The target was a response regulator receiver domain-containing protein: MKNSKKHKILVIEDDADVLATIESILTVKGFDVYTSSTGLDAMSLVEEKKPSLVITDIFLGDVDGRIICQSIKNNPQTSHIPIIIISGKPEIYNTIQHVGANDVVLKPFNHETLLQRVERQLCA

The starting binder was a nanobody, numbered here sequentially rather than by an antibody scheme: QLQLVESGGGLVQAGGSLRLSCTASGSYTVMGWFRQGPGKEREFVAYIISSSGNTYYADSVKGRFTISRDNAKNTLYLQMNSLKSEDTAVYYCAAVEADPTRRAVWGKGTRVTVSS

Structure prediction before any mutation:
């Protein structure tokens, strides 16, 4: 039984460079990071790892990230997990509530911005 | 490499039923169905998590469609009832390979046409 929690973060991004960057930022800060490059296996990872936060792009190649948001928010066992969208398009702010996300971080982002938003969601 | 073969598409009248099948050639962590209607973006329909058996459905099909598996045949089914014209689409099976590859794999699709 662990006496303190490490926050587990699931990161979903099909761009390998962006995914590696986010994983590095969060790992250096001491988070346990799990990754999905496709988004299709996101819910199996959520069920298995029980993350405290999900970070996802909406545009995952052939997959619509709204599926991930919908699946998490419609399941009572997972609906409490905050979701941060990463987007290269600022108009995503107009649809944040429609996809069930809690926050948005625009690409390109600096390390401090990402960490600030992650920590805000984990402390809320 | 995981291969997916869909079947069961066809022409059906509104209010009717159809069952789609997708047979996988290997191990996967998740399988599911997506669809793309004329002039529309591909959208989620339903999927099942291999290890837990948990199922997830799009709101537009909930209560009408049922996803299920036959583990002996390594086959995923989509039972579609109370079909509507807006269900007309090419239906794609999708899966993620088991560890370590976890690569997404898509079928070629099977066409469903719902006539009034």
């Amino acid at each position: 039984m662990k006496n303190s929690k490490k926050h587990k973060i699931l990161v979903i991004e099909d761009d390998a460079d962006v995914l590696a960057t986010i994983e590095s930022i969060l790992t250096v800060k001491g988070f346990d990071v799990y990754t999905s490059s496709t988004g299709l296996d996101a819910m199996s990872l959520v069920e298995e790892k029980k993350p405290s936060l999900v970070i996802t792009d909406i545009f995952l190649g052939d997959v619509d990230g709204r599926i991930i948001c919908q699946s998490i928010k419609n399941n009572p066992q997972t609906s409490h997990i905050p979701i941060i969208i990463i987007s290269g398009k600022p108009e995503i702010y107009n649809t944040i509530q429609h996809v069930g996300a809690n926050d948005v971080v625009l690409k390109p982002f600096n390390h401090e911005t990402l960490l600030q938003r992650v920590e805000r969601q984990l402390c809320a | 490499q995981l291969q997916l073969v869909e079947s069961g598409g066809g022409l059906v009248q509104a209010g009717g039923s159809l069952r789609l099948s997708c047979t996988a050639s290997g191990s996967y962590t998740v399988m599911g169905w997506f669809r793309q209607g004329p002039g529309k973006e591909r959208e989620f329909v339903a999927y099942i998590i291999s290890s837990s058996g948990n199922t997830y459905y799009a709101d537009s099909v909930k209560g009408r469609f049922t996803i299920s598996r036959d583990n002996a045949k390594n086959t995923l089914y989509l039972q579609m009832n109370s079909l509507k014209s807006e269900d007309t689409a090419v239906y794609y099976c999708a899966a993620v390979e088991a560890d370590p590859t976890r690569r997404a794999v898509w079928g070629k699709g099977t066409r469903v046409t719902v006539s009034s």

The site was mostly helical. The target offered hydrophobic Leu40, Met43 and Ile67, acidic Asp41, Glu47 and Asp62, and a polar stretch of Gln70, Ser71, Asn74 and Asn75. All structures and outcomes here were computed, and none was checked by experiment. Each variant carried nanobody mutations made on the parent, meaning the best design up to that point.

We begin with I49D+A94I. Ile49 lay against the target's Met43, Ser44 and Glu47, while Ala94 had no stable contact. The calculation disfavored the variant and could not place it reliably. An aspartate probably suited neither the greasy methionine nor the acidic glutamate, though A94I may have contributed.

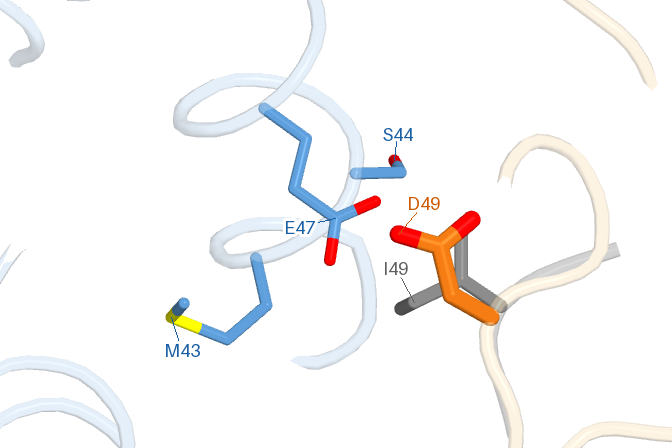
I49D is overlaid on the parent's pose near target Met43, Ser44 and Glu47, with the old side chain gray, the new orange and the target blue. Throughout, dashed lines are the polar contacts of just the one model drawn; the discussion ignores those that don't recur across predictions.

In Y47W+A104T, the old tyrosine rested on target Met43 and the alanine grazed Thr38 and Leu40. This pair was favored and became the parent. Both new side chains packed on target Leu40, so better burial of that leucine may have helped. Elsewhere, binder Asp59 gained a hydrogen bond to target Gln70.

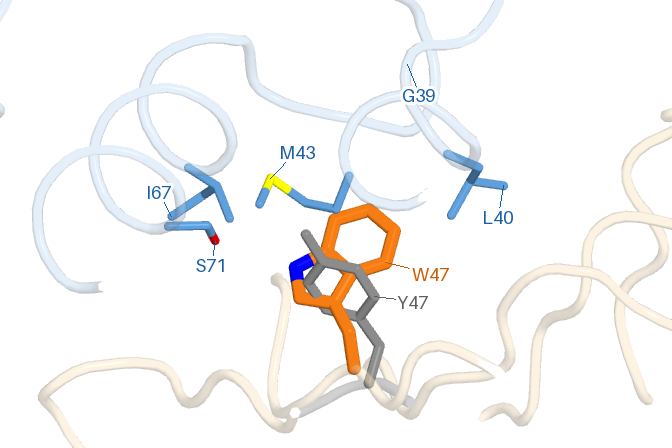
Y47W is shown with target Leu40, Met43, Ile67 and Ser71.

Next came Y56N+R102K. Tyr56 packed on target Met43, Ser71 and Asn75 and hydrogen-bonded to Glu47 and Asn75, while Arg102 formed a salt bridge with Asp41. The variant was strongly disfavored, and no dependable binding mode emerged. Lysine kept the charge, so losing the ring's broad surface was a plausible cause, though not an isolated one.

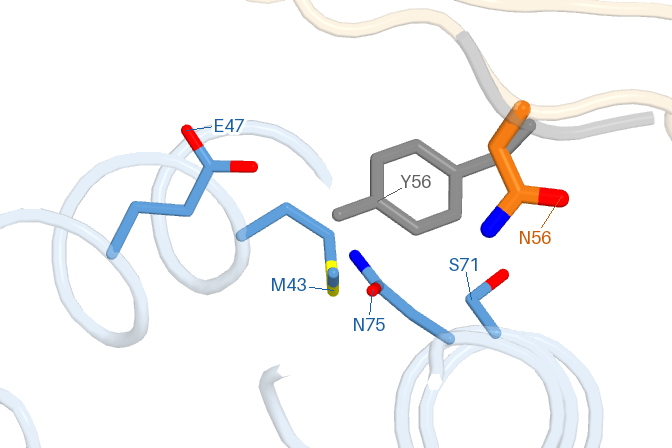
Y56N appears beside target Met43, Glu47, Ser71 and Asn75.

W47Y+S50A changed the tryptophan on target Leu40 and a serine with no lasting partner. The calculation was essentially indifferent, and the parent stayed. Tyr47 touched target Met43 and hydrogen-bonded to Ser71, perhaps offsetting the Leu40 packing lost at binder positions 47 and 104.

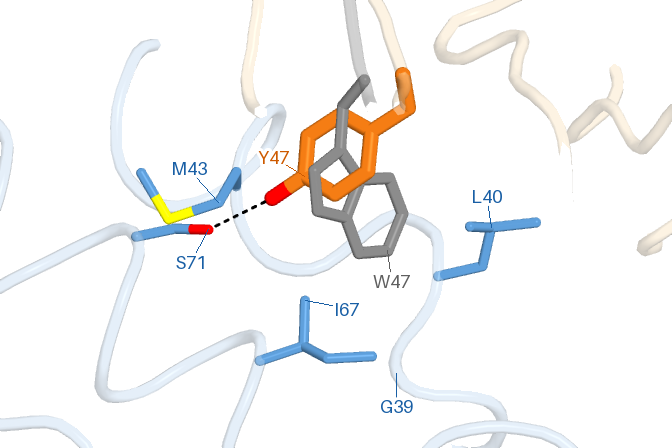
W47Y is drawn with target Leu40, Met43 and Ser71.

Y56N+V96Y replaced the tyrosine spanning target Met43 and Asn75, along with a valine lying on Leu40 and Asp41. The calculation heavily disfavored it and found no convincing pose. One ring was removed, and another may have been too large for the valine's space.

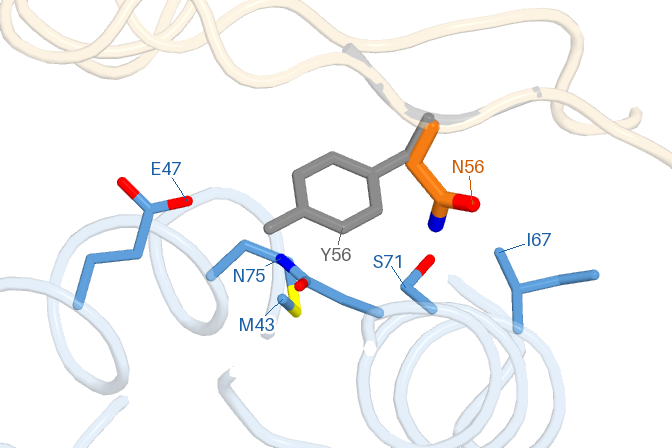
Y56N is overlaid on the parent's pose near target Met43, Glu47 and Asn75.

With I49F+V96K, the mutations fell on the isoleucine against target Met43, Ser44 and Glu47 and on that same valine over Leu40. This too was strongly disfavored, with no reliable placement. Phenylalanine may have crowded the helix, or lysine may have buried a charge against the leucine.

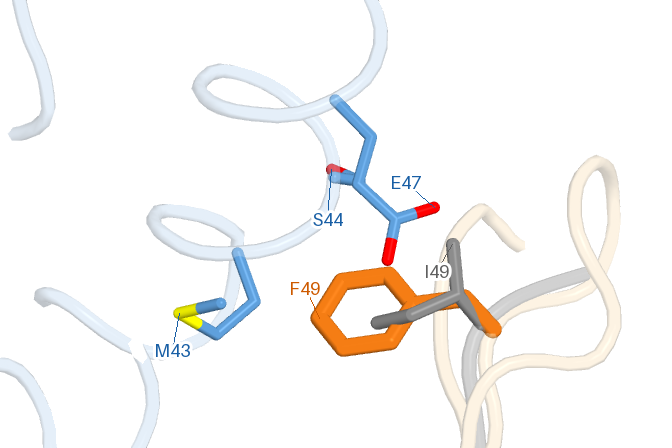
I49F is overlaid on the parent's pose beside target Met43, Ser44 and Glu47.

V30Y+N54K altered a valine that brushed target Leu40 and Asp41 and an asparagine that packed against and hydrogen-bonded to Glu47. It was disfavored by a wide margin. Lysine near a glutamate might sound attractive, but without a trustworthy complex, the contacts could not explain the result.

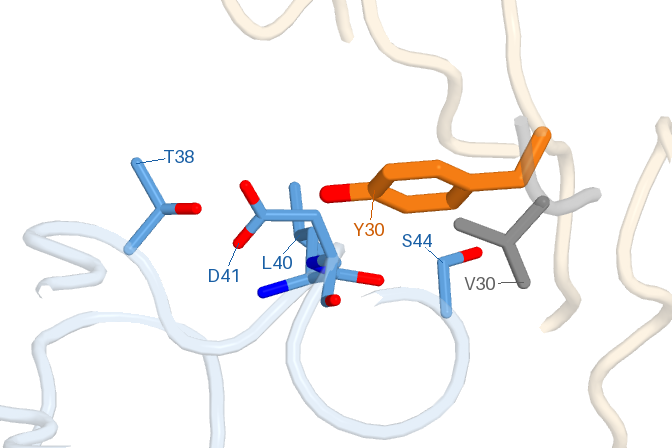
V30Y is shown with target Thr38, Leu40, Asp41 and Ser44.

In N54K+T104I, the asparagine on target Glu47 changed alongside the threonine on Leu40. Again the calculation sharply disfavored the variant and left its position unresolved. The recurrence cast suspicion on Lys54, although it was never tested alone.

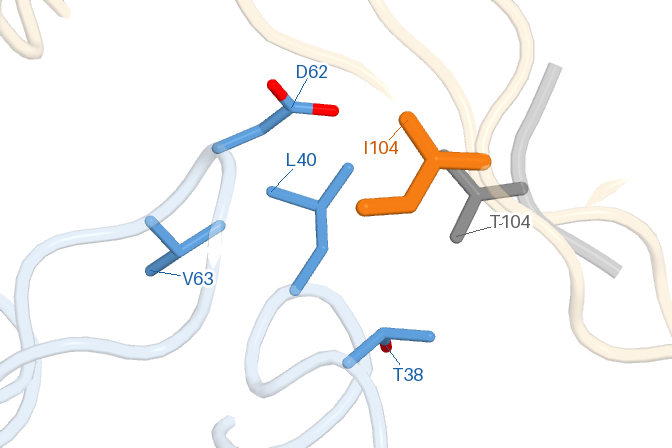
T104I appears among target Thr38, Leu40, Asp62 and Val63.

T29Y+R102K replaced a threonine that skimmed target Asp41 and Ser44, and the arginine paired with Asp41. The pair was strongly disfavored and yielded no credible pose. Tyrosine may have lacked room, or lysine may have been a poor substitute for arginine's broad charged tip.

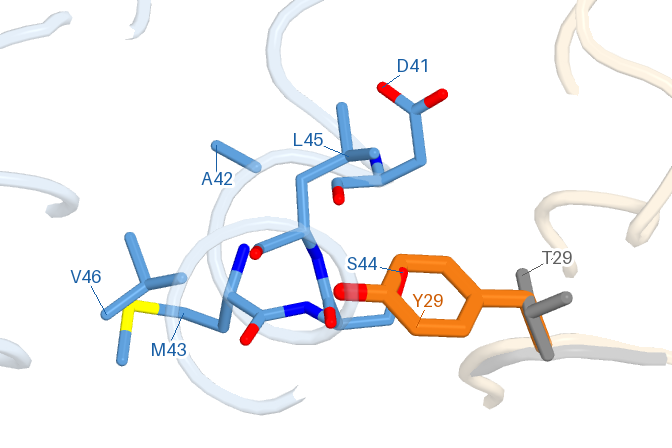
T29Y is overlaid on the parent's pose near target Asp41, Ser44 and Leu45.

T29H+Y56K combined that lightly engaged threonine with the tyrosine bonded to target Glu47 and Asn75. The calculation greatly disfavored it, settling on no clear arrangement. A flexible lysine probably could not reproduce the ring's packing, though histidine's share was unknown.

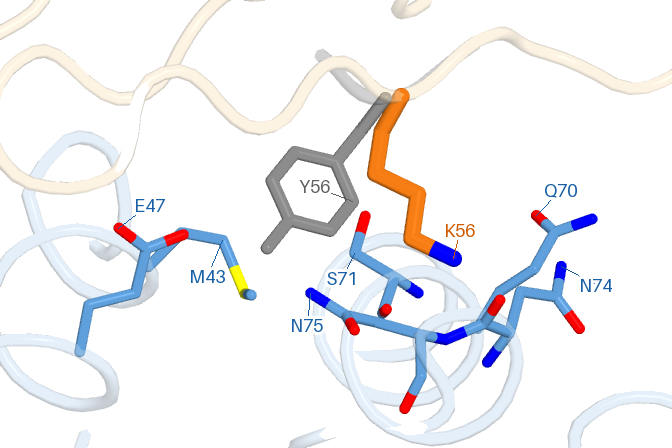
Y56K is overlaid on the parent's pose by target Met43, Glu47, Ser71 and Asn75.

V30T+S50A changed the valine at the edge of target Leu40 and Asp41, plus the serine without a stable partner. The calculation favored this variant, and both mutations were carried forward. Thr30 packed on target Leu40 and hydrogen-bonded to its backbone, while binder Thr104 gained a hydrogen bond to target Thr38. Threonine offered a hydroxyl in a shape much like valine's, and since Ala50 made no stable contact, V30T seemed the likelier contributor.

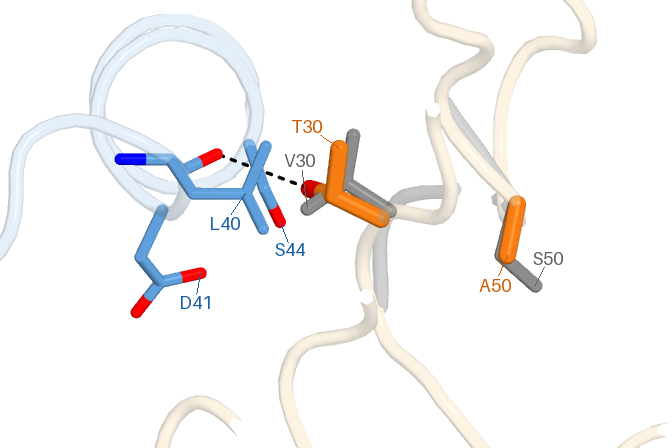
V30T+S50A is shown with target Leu40, Asp41 and Ser44.

Then came T29Y+Y56F. In this parent, Thr29 hydrogen-bonded to target Asp41, and Tyr56 lay on Met43 and Ser71 while bonding to Asn75. The variant was heavily disfavored and could not be positioned with confidence. Phenylalanine kept the ring, so the missing hydroxyl, the bulk at binder position 29, or both may have mattered.

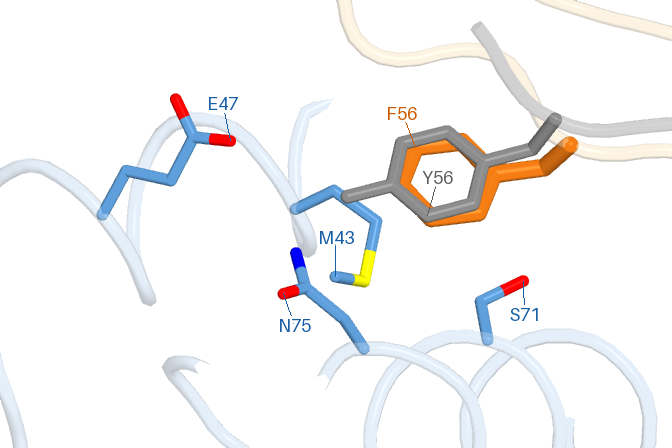
Y56F is drawn beside target Met43, Glu47, Ser71 and Asn75.

T30F+Y56L exchanged the threonine bonded to the target's Leu40 backbone and the tyrosine bonded to Asn75. The calculation strongly disfavored it, giving no dependable complex. Neither new side chain could form those hydrogen bonds, and their shapes may also have fitted poorly.

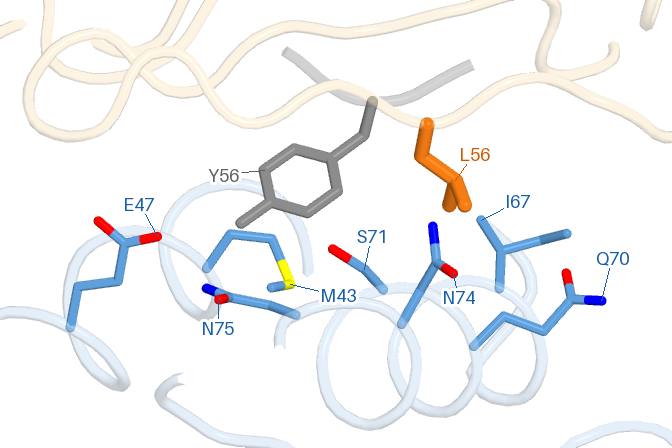
Y56L appears with target Met43, Ile67, Ser71 and Asn75.

In S52N+Y56G, the serine had hydrogen-bonded to target Glu47, and the tyrosine had covered Met43 and Ser71. This variant was also disfavored by a large margin, its pose uncertain. Glycine presumably left that surface bare and may have loosened the binder's backbone, while the asparagine's effect could not be separated.

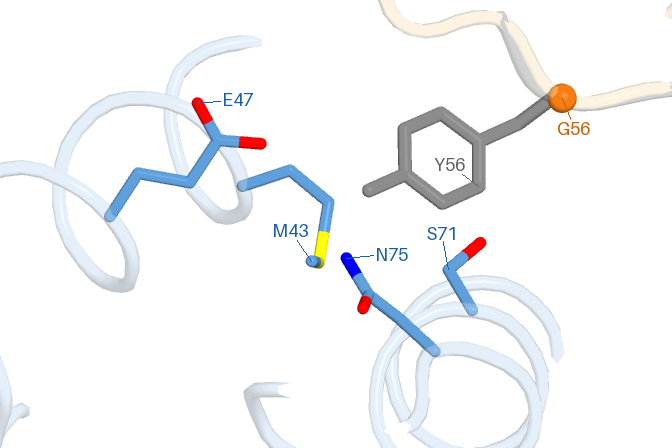
Y56G is overlaid on the parent's pose near target Met43, Glu47, Ser71 and Asn75.

T30I+N54Y replaced the threonine bonded to the target's Leu40 backbone and the asparagine bonded to Glu47. The calculation strongly favored it, and it became the parent. Ile30 packed on target Leu40 and Ser44. Tyr54 hydrogen-bonded to target Asn74 and the Ser71 backbone and lay against Asn75. Binder Trp47 also gained packing and a hydrogen bond at target Ser71, while binder Tyr56 gave up Met43 and its bond to Asn75. Wider coverage of both helices probably outweighed the lost bonds, but the credit belonged to the pair.

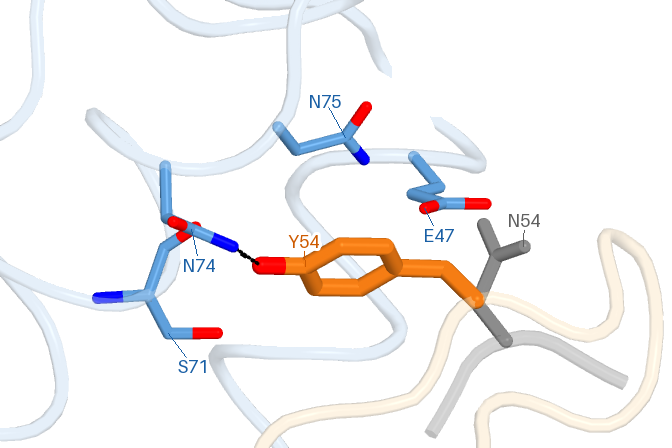
N54Y is shown with target Glu47, Ser71, Asn74 and Asn75.

Y54R+Y56Q changed both neighboring tyrosines, the first bonded to target Ser71 and Asn74, the second now resting on Gln70, Ser71 and Asn74. It was strongly disfavored. Arg54 formed a salt bridge with target Glu47 and still contacted Ser71 and Asn75, but Gln56 packed only on Ser71, which binder Trp47 no longer engaged. The new charge pair apparently could not repay the lost aromatic packing.

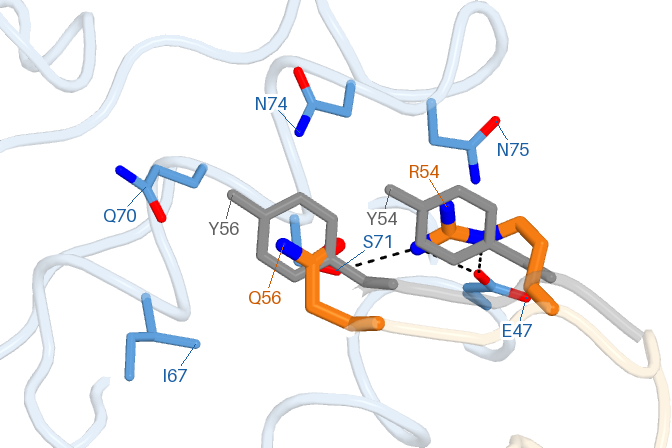
Y54R+Y56Q appears with target Glu47, Gln70, Ser71, Asn74 and Asn75.

Y56R+D99E took the tyrosine on target Gln70, Ser71 and Asn74 and an aspartate close to the like-charged Glu48. The calculation disfavored this one heavily. Arg56 hydrogen-bonded to target Gln70 and Ser71, yet binder Trp47 and Tyr54 lost their bonds to Ser71, and Trp47 came off target Ile67. Arginine may have unsettled its neighbors, while Glu99 left the charge mismatch in place.

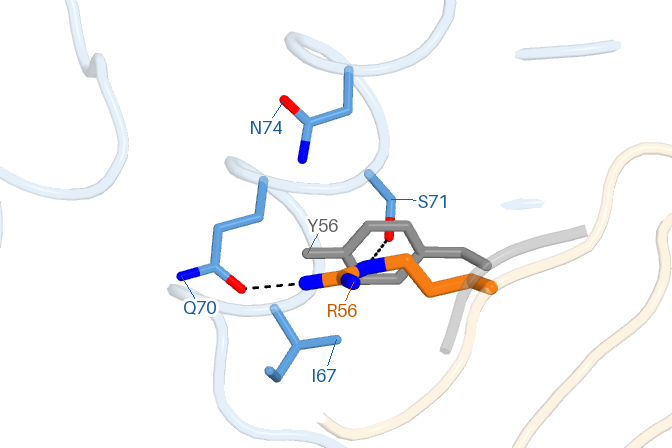
Y56R is drawn with target Ile67, Gln70, Ser71 and Asn74.

W47Y+Y54N restored two starting residues. By now Trp47 touched target Leu40, Met43, Val63, Ile67 and Ser71, and Tyr54 engaged Ser71, Asn74 and Asn75. The variant was greatly disfavored. Tyr47 reached only target Met43 and Ser71, Asn54 returned to Glu47, and binder Tyr56 lost Gln70 and Asn74. Since W47Y had been tolerated in an earlier pair, either position 54 mattered more or the three rings had come to support one another.

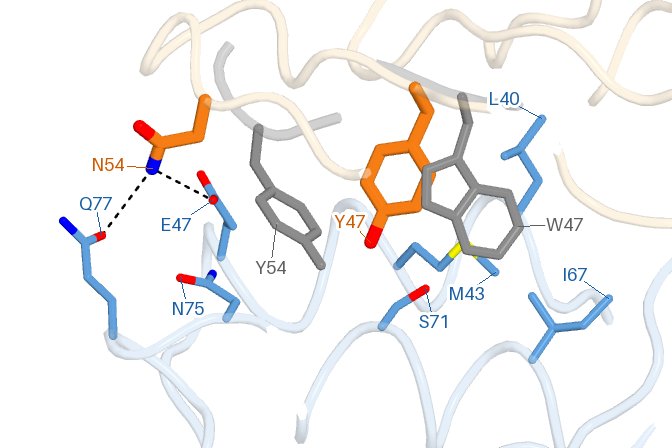
W47Y+Y54N is shown with target Leu40, Met43, Glu47, Ser71 and Asn75.

The best design overall carried V30I+Y47W+S50A+N54Y+A104T. It was strongly favored over the start, with a confidently predicted interface, and its sequence was: QLQLVESGGGLVQAGGSLRLSCTASGSYTIMGWFRQGPGKEREFVAWIIASSGYTYYADSVKGRFTISRDNAKNTLYLQMNSLKSEDTAVYYCAAVEADPTRRTVWGKGTRVTVSS

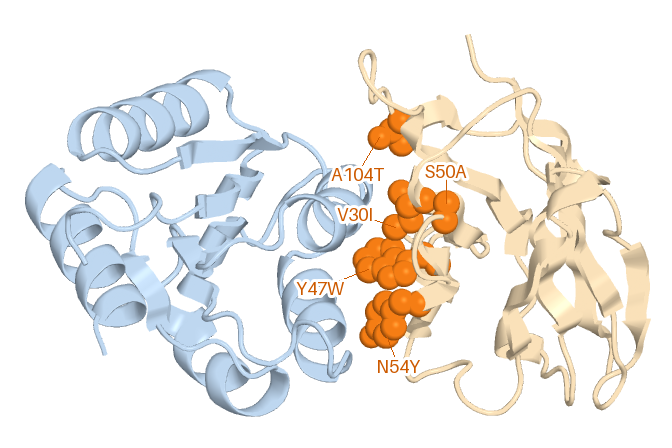
The whole complex shows the target in pale blue and the binder in pale orange, with side chains that differ from the start as orange spheres.

So what did this target want? The predictions favored aromatic side chains able to hydrogen-bond: binder Trp47 across the hydrophobic patch, and Tyr54 and Tyr56 along the target's stretch from Gln70 to Asn75. Around them, binder Ile30, Phe34 and Val96 covered target Leu40, binder Ile49 covered Met43, and binder Phe44 covered Ile67. The binder's small polar Thr29 and Ser52 bonded to target Ser44 and Glu47 respectively, and its Arg102 paired with target Asp41 and Glu48.

The predictions disfavored every variant that replaced binder Tyr56 or Arg102, put a ring at 29 or 30, put a charge or a ring at 49 or 96, or placed a positive charge at 54. Because mutations came in pairs, each of those warnings remained an inference. Broadly, the calculation preferred close, well-shaped packing, and an added salt bridge or hydrogen bond did not appear to make up for losing it.